The target is the mRNA interferase YafQ from Chlamydiota: MLKPKNTKQFKKDLKKYEHNKLILKELYLVIAYLLNEQVLPNQYRDHALLGNWQGRRECHIKNDTLLIYKLLPEERAIRFERIGSHSEVLNM

The starting binder is a nanobody: QLQLVESGGGLVQAGGSLRLSCTASGSVDFQGWFRQGPGKEREFVAYIEVKDGSTYYADSVKGRFTISRDNAKNTLYLQMNSLKSEDTAVYYCAAISIRSDPLAVWGKGTRVTVSS

Predicted structure:
């Protein structure tokens, strides 16, 4: 299993969702797949980001909620960086 | 720091049953089981969302394995029935806690060997 890491911003982002059971349910399932290096089901539309986000990946947790993460293969780790709407996490 | 302690692994004959336990030292939001068989990739087995009791199973174990939780004891269980030789693996408990750092932790694993 990959070693999970998170950023301070990811923890701040998550607080917005701490009472949203539907989002948290999907988020925990996605985290379980990613930690075990399993291919995400197609519904999560997992893909690499480009440009200023090169090296990051995004997947769609539910509706307009995105998870932004980075694989760190040398450390056998994954870093969770952002969760939120497209405009909140990508419109920087 | 959140810690997980697994128990209940062992040797069992095909068709038999075994129950795994995993006690968490603190609050968790998700708790689940993963496994790694000899020469195989790690695979997700099952997990439970603590607040509402929702369960999720890998297709390979659905109908044979049951995940449950004793919230008072902070302990996760995996009841494994109709065991097959392909269920032979090290079983790892994992937990996710949204309010903790690190976000997720693993146990050291417990070995299950299914003899034919």
């Amino acid at each position: 299993m990959l070693k999970p890491k998170n950023t301070k911003q990811f923890k701040k982002d998550l607080k917005k969702y701490e009472h949203n059971k539907l989002i948290l349910k999907e988020l925990y399932l996605v985290i379980a797949y990613l930690l075990n290096e399993q291919v995400l089901p197609n519904q999560y539309r997992d893909h690499a980001l480009l440009g200023n986000w090169q090296g990051r990946r995004e997947c769609h947790i539910k509706n307009d909620t995105l998870l932004i993460y980075k694989l760190l293969p040398e450390e056998r780790a994954i870093r969770f960086e952002r969760i939120g709407s497209h405009s909140e996490v990508l419109n920087m | 720091q959140l810690q997980l302690v697994e128990s209940g692994g062992g040797l069992v004959q095909a068709g038999g049953s075994l129950r795994l336990s995993c006690t968490a030292s603190g609050s968790v939001d998700f708790q689940g089981w993963f496994r790694q068989g000899p020469g195989k990739e790690r695979e997700f087995v099952a997990y439970i969302e603590v607040k509402d009791g929702s369960t999720y199973y890998a297709d390979s174990v659905k109908g044979r394995f049951t995940i449950s939780r004793d919230n008072a004891k902070n302990t996760l269980y995996l009841q494994m029935n109709s065991l097959k030789s392909e269920d032979t693996a090290v079983y790892y408990c994992a937990a996710i806690s949204i309010r903790s750092d690190p976000l997720a932790v693993w146990g050291k694993g417990t070995r299950v060997t299914v003899s034919s």

The site is largely helical, with target Leu14, Leu24, Tyr28, Leu29, Ile31 and Ala32 offering hydrophobic surface alongside charged Glu18, Lys21 and Lys25. Target strands contribute Pro4, Asn6 and Phe80. Numbering runs sequentially along each chain, not by an antibody scheme.

Every change is made to the binder, and each design is compared with the baseline, the best design so far. All structures and binding effects here are computed, and only experiments could confirm them.

## Design 1: K51R and L103I

What do two conservative swaps do in the binding loops CDR2 and CDR3?

Result: Predicted binding is about the same, so the baseline stays. Binder Ile103 keeps leucine's contact with target Phe80 and adds Phe10, to no evident benefit. Arg51, like the lysine before it, only grazes the target.

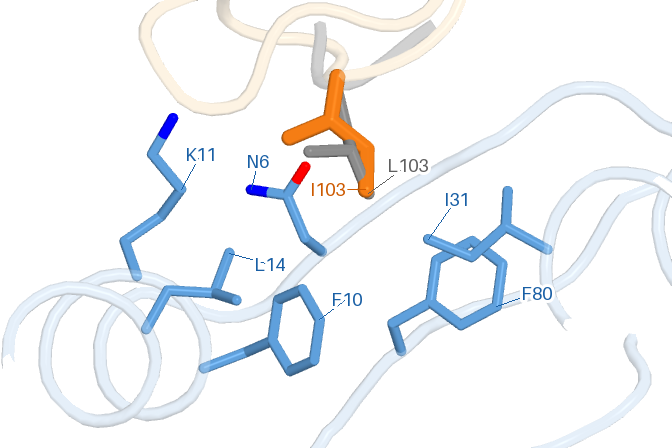
L103I near target Phe10 and Phe80, with the old side chain gray, the new one orange and target residues blue. These views use one predicted model apiece and draw its polar contacts as dashes; the description keeps to bonds found in a majority of the models.

## Design 2: K51R and Y56E

What if that arginine is paired with a negative charge at the end of CDR2?

Result: The prediction is essentially level, and neither change is kept. Binder Glu56 replaces tyrosine's hydrogen bond to target Lys25 with a salt bridge, possibly an even trade. Arg51 now hydrogen-bonds to target His19.

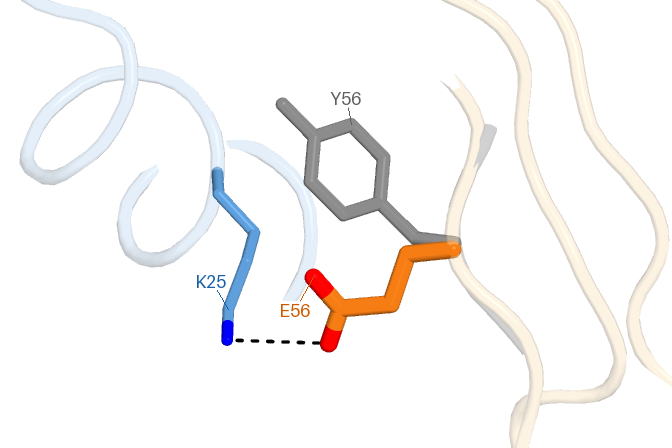
Y56E beside target Lys25, with the old binder overlaid on the new pose.

## Design 3: R99W and P102I

How does CDR3 respond to two bulky hydrophobic side chains?

Result: A predicted gain makes this the new baseline. Binder Arg99 has no steady partner, whereas Trp99 lies against target Leu14, Glu18 and Leu24. Pro102 only brushes target Pro4, while Ile102 nestles among Pro4, Asn6, Phe10 and Phe80. Covering two largely nonpolar patches probably helps, though the pose also shifts and neither change is tested alone.

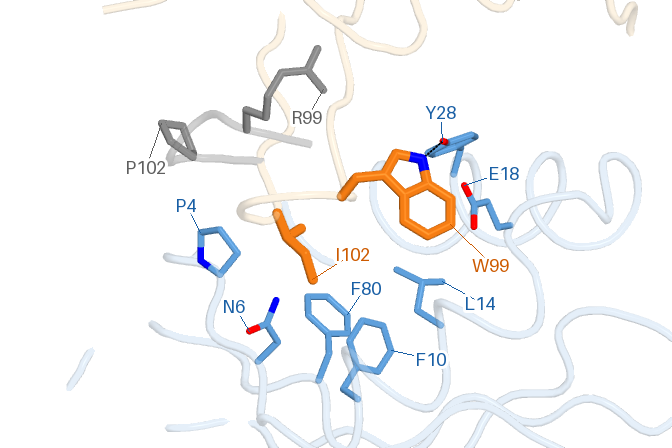
R99W and P102I near target Pro4, Phe10, Leu14 and Glu18, with the old binder overlaid on the new pose.

## Design 4: I96V and W99S

What happens with smaller residues at two CDR3 positions?

Result: The predicted loss is large. In the baseline, binder Ile96 meets target Tyr28 and Ala32, and Trp99 covers the target's Leu14 patch. Serine could hardly replace that broad ring, but this design cannot be placed reliably, so its contacts are unknown.

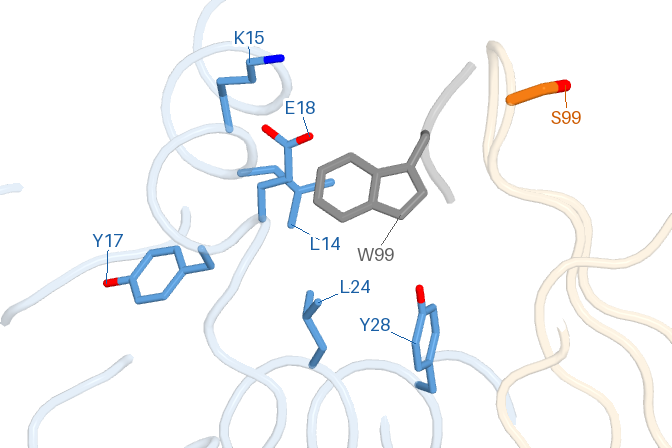
W99S overlaid on the earlier pose, near target Leu14, Glu18 and Leu24.

## Design 5: I98L

Does it matter where this CDR3 side chain branches?

Result: Predicted binding hardly moves, and Ile98 stays. Leucine keeps the contact with target Leu14 but gives up Tyr28. Binder Phe34 picks up that tyrosine, which may compensate.

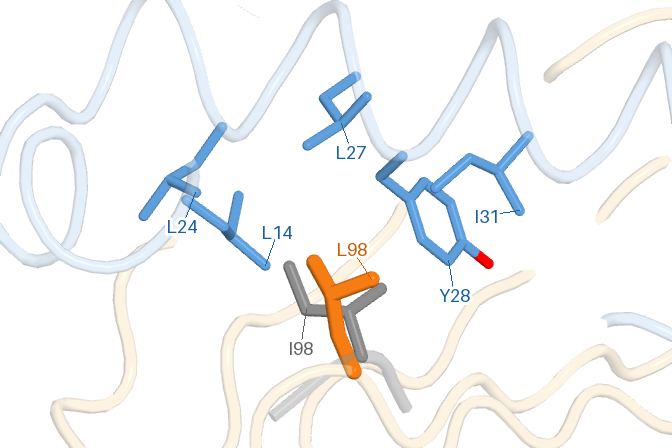
I98L among target Leu14, Leu24 and Tyr28.

## Design 6: A104V

What does a little more bulk do near the end of CDR3?

Result: There is no clear predicted gain or loss, so Ala104 remains. Valine rests against target Leu35, which alanine only skims. Other contacts appear, but binder Ile98 loses target Tyr28, and the effects may cancel.

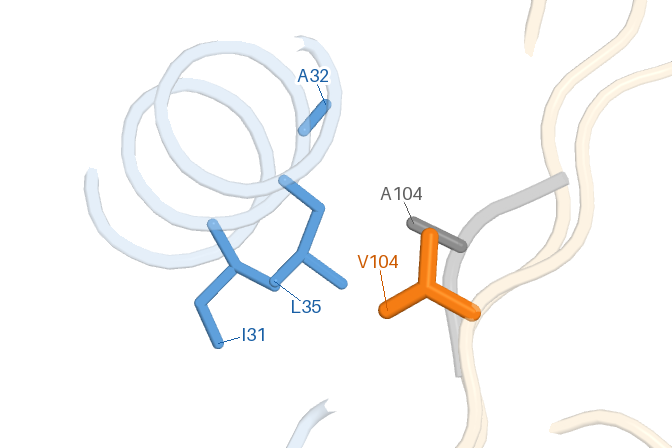
A104V beside target Ile31, Ala32 and Leu35.

## Design 7: F30L and I102Y

What if CDR1 gives up an aromatic ring and CDR3 acquires one?

Result: A large predicted loss follows, with no trustworthy model of the complex. In the baseline, binder Phe30 touches target Tyr28, and Ile102 sits among target Pro4, Asn6, Phe10 and Phe80. Tyrosine may be too large or polar there, but either change could be responsible.

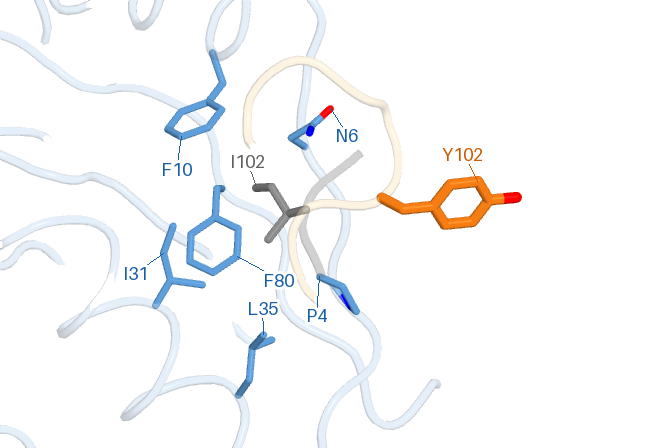
I102Y near target Pro4, Asn6, Phe10 and Phe80.

## Design 8: W99L

How does leucine compare with tryptophan in the middle of CDR3?

Result: It brings a predicted loss. Binder Leu99 still reaches target Leu14 and Leu24 but not Glu18, and binder Ile102 loses target Phe10. Being hydrophobic is apparently not enough at position 99.

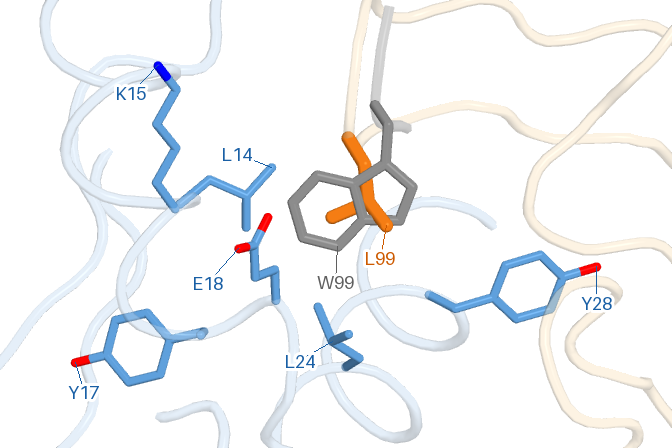
W99L beside target Leu14, Glu18 and Leu24.

## Design 9: I98W and W99F

What if the tryptophan moves back one position and phenylalanine takes its place?

Result: The pair gives a predicted loss. Binder Trp98 spreads across target Leu14, Leu24, Leu27 and Ile31 but lacks isoleucine's contact with Tyr28. Phe99 leaves the old patch for target Lys15, suggesting that the neighboring rings compete for space.

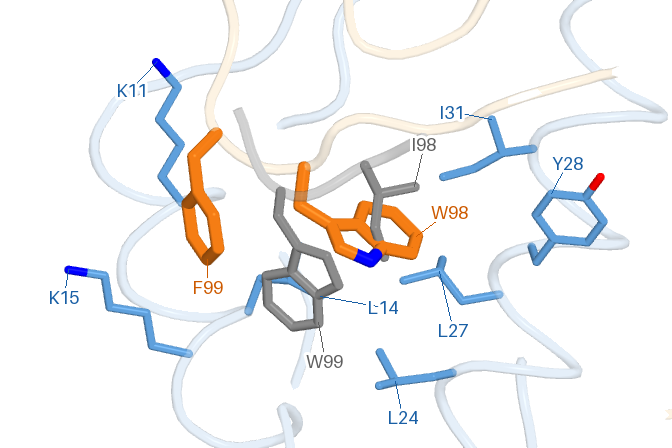
I98W and W99F near target Leu14, Lys15, Leu24 and Ile31.

## Design 10: Y47A

What comes of trimming the tyrosine at the start of CDR2 to alanine?

Result: The predicted gain is large, and Ala47 joins the baseline. Binder Tyr47 touches target Lys25, Tyr28 and Leu29 and hydrogen-bonds to the Lys25 backbone, while alanine makes no steady contact. Yet binder Phe30 now reaches target Lys25 and Leu29, and binder Asp29 meets target Tyr28. Despite its contacts, the tyrosine seems to obstruct a better fit for CDR1.

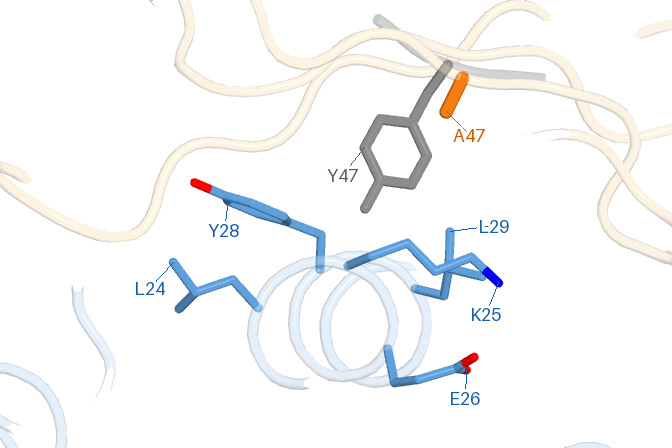
Y47A beside target Lys25, Tyr28 and Leu29.

## Design 11: W99Y and V105N

How do two more polar residues fare in CDR3?

Result: Together they produce a predicted loss. In this baseline, binder Trp99 contacts target Leu14, Lys15, Glu18 and Leu24 and hydrogen-bonds to Tyr28. Tyrosine retains only Leu14. Binder Asn105 settles against target Met1, but the newly formed CDR1 contacts disappear, which may add to the cost.

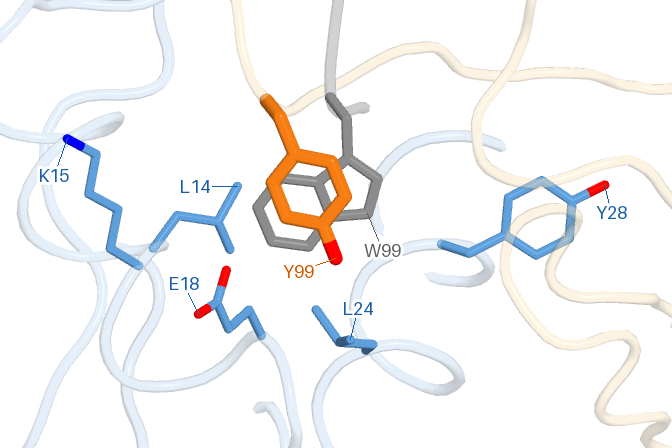
W99Y near target Leu14, Glu18 and Tyr28.

## Design 12: I96V and L103S

What does shortening a side chain on each flank of CDR3 do?

Result: This is a predicted gain, and both changes carry forward. Binder Val96 keeps isoleucine's contacts with target Tyr28 and Ala32 and adds Ile31, which binder Ile102 now reaches too. Ser103, like leucine, makes only glancing contact with the target. The loop may seat more snugly, though the credit cannot be divided. With valine accommodated here, W99S looks the likelier problem in design 4.

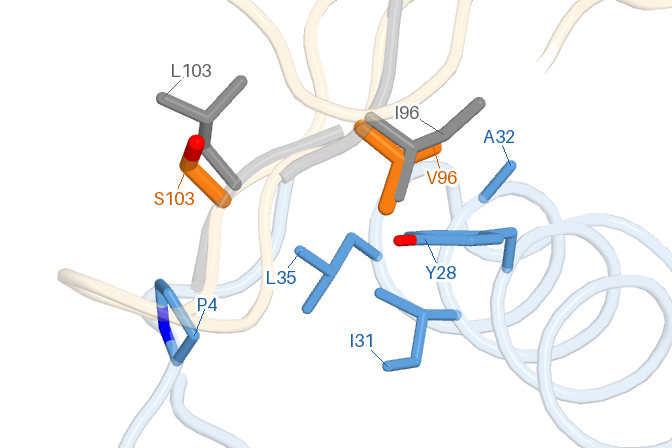
I96V and L103S near target Tyr28, Ile31, Ala32 and Leu35.

## Design 13: I98T

What if this CDR3 position stays branched but becomes smaller and polar?

Result: The single change causes a large predicted loss. Binder Thr98 keeps target Tyr28 but loses Leu14. Leucine makes the opposite trade in design 5 at no clear cost, so nonpolar contact with target Leu14 appears important.

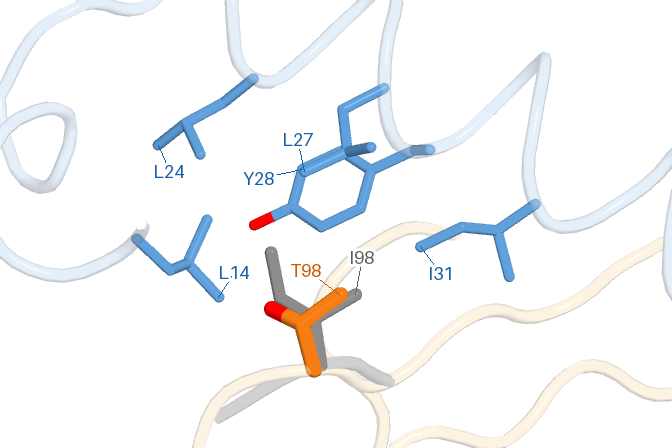
I98T among target Leu14, Leu27 and Tyr28.

## Design 14: F30M

How does flexible methionine compare with the ring in CDR1?

Result: The swap leads to a predicted loss. Binder Met30 holds on to target Lys25 and Tyr28 but not Leu29. A flat ring probably covers this helix better, and a new salt bridge from binder Glu49 to target Lys21 does not make up the difference.

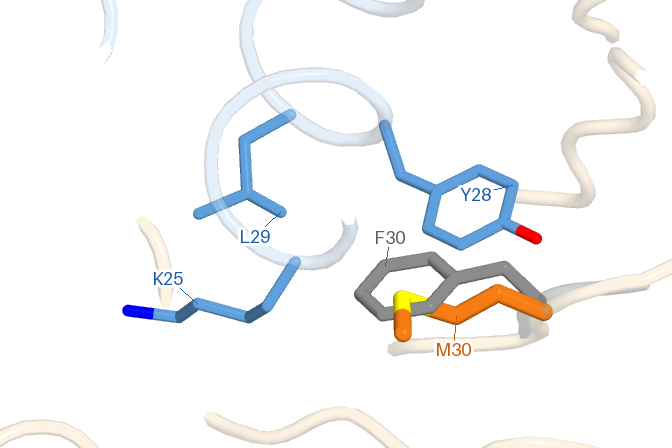
F30M beside target Lys25, Tyr28 and Leu29.

## Design 15: V96A and S103G

What happens when both CDR3 flanks shrink further?

Result: The outcome is a predicted loss. Binder Ala96 retains target Tyr28 but loses Ile31 and Ala32, while binder Ile98 slips off target Leu14. Alanine may be too short, and Gly103, still only skimming the target, may loosen the loop.

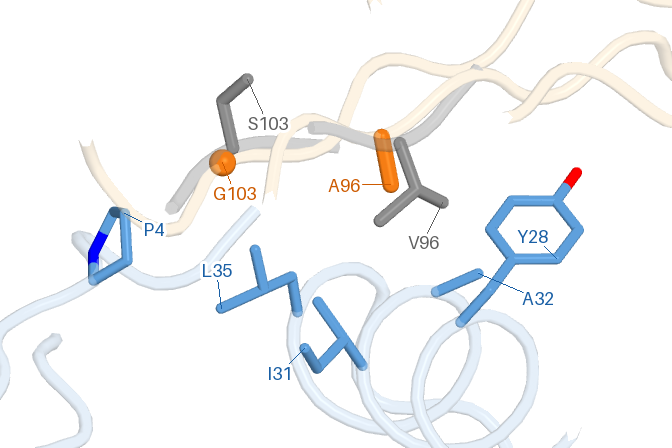
V96A and S103G near target Tyr28, Ile31, Ala32 and Leu35.

## Design 16: W99F and S100D

What do a smaller ring and an adjacent acid do in CDR3?

Result: They come with a predicted loss. Binder Phe99 preserves the contacts with target Leu14, Glu18 and Leu24 but has no ring NH to hydrogen-bond with Tyr28. That is a plausible cause, although the added charge could matter even though neither serine nor aspartate at binder position 100 has a steady target partner.

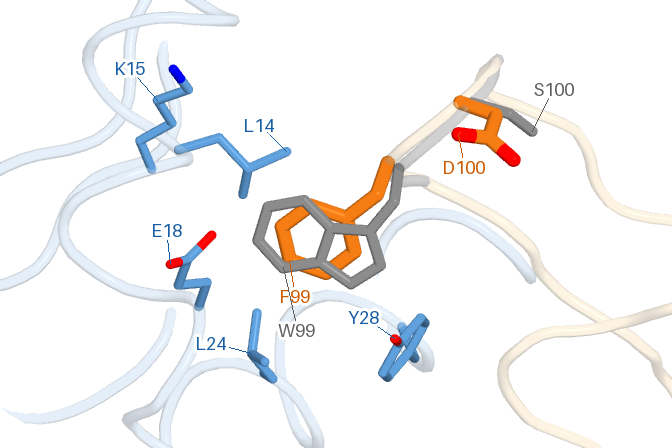
W99F and S100D with target Leu14, Glu18, Leu24 and Tyr28.

## Design 17: Q31M and W99G

What follows from methionine in CDR1 and glycine in CDR3?

Result: A predicted loss leaves the baseline in place. Binder position 31 makes no lasting target contact before or after, while Gly99 forfeits all of tryptophan's packing and its hydrogen bond. The missing ring is the likelier explanation.

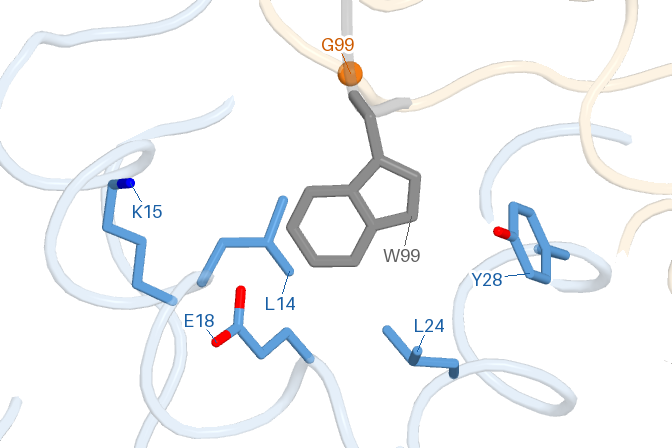
W99G near target Leu14, Glu18, Leu24 and Tyr28.

## What this target wants

Design 12 is the best overall, combining Y47A, I96V, R99W, P102I and L103S for a large predicted gain over the start, with a confidently modelled interface.

Its sequence is: QLQLVESGGGLVQAGGSLRLSCTASGSVDFQGWFRQGPGKEREFVAAIEVKDGSTYYADSVKGRFTISRDNAKNTLYLQMNSLKSEDTAVYYCAAVSIWSDISAVWGKGTRVTVSS

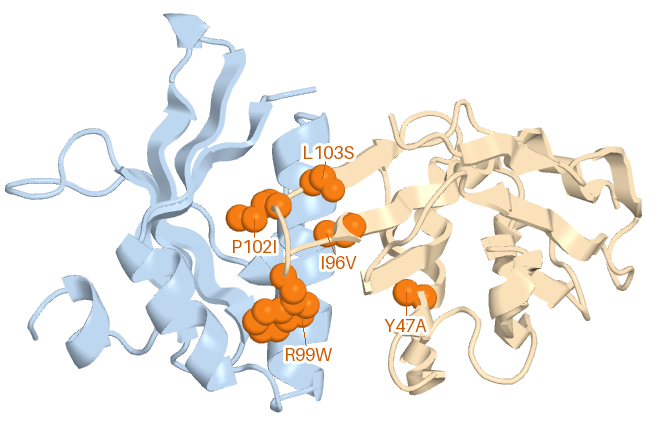
The final complex, with the target pale blue, the binder pale orange and side chains that differ from the start as orange spheres.

The predictions favor a closely fitted hydrophobic surface centered on target Tyr28. In the binder, that means phenylalanine at 30, a compact branched residue such as valine at 96, and isoleucine or leucine at 98 to reach target Leu14. Tryptophan is preferred at 99, where it offers both breadth and a hydrogen bond, and Ile102 suits the patch around target Phe10 and Phe80. Binder position 47 does better with small alanine than with tyrosine, while 103 needs no large side chain.

The predictions argue against replacing binder Trp99 or Phe30, or putting a small polar residue at 98. Alanine at 96 and tyrosine at 102 also look unfavorable, although each appears only alongside another change.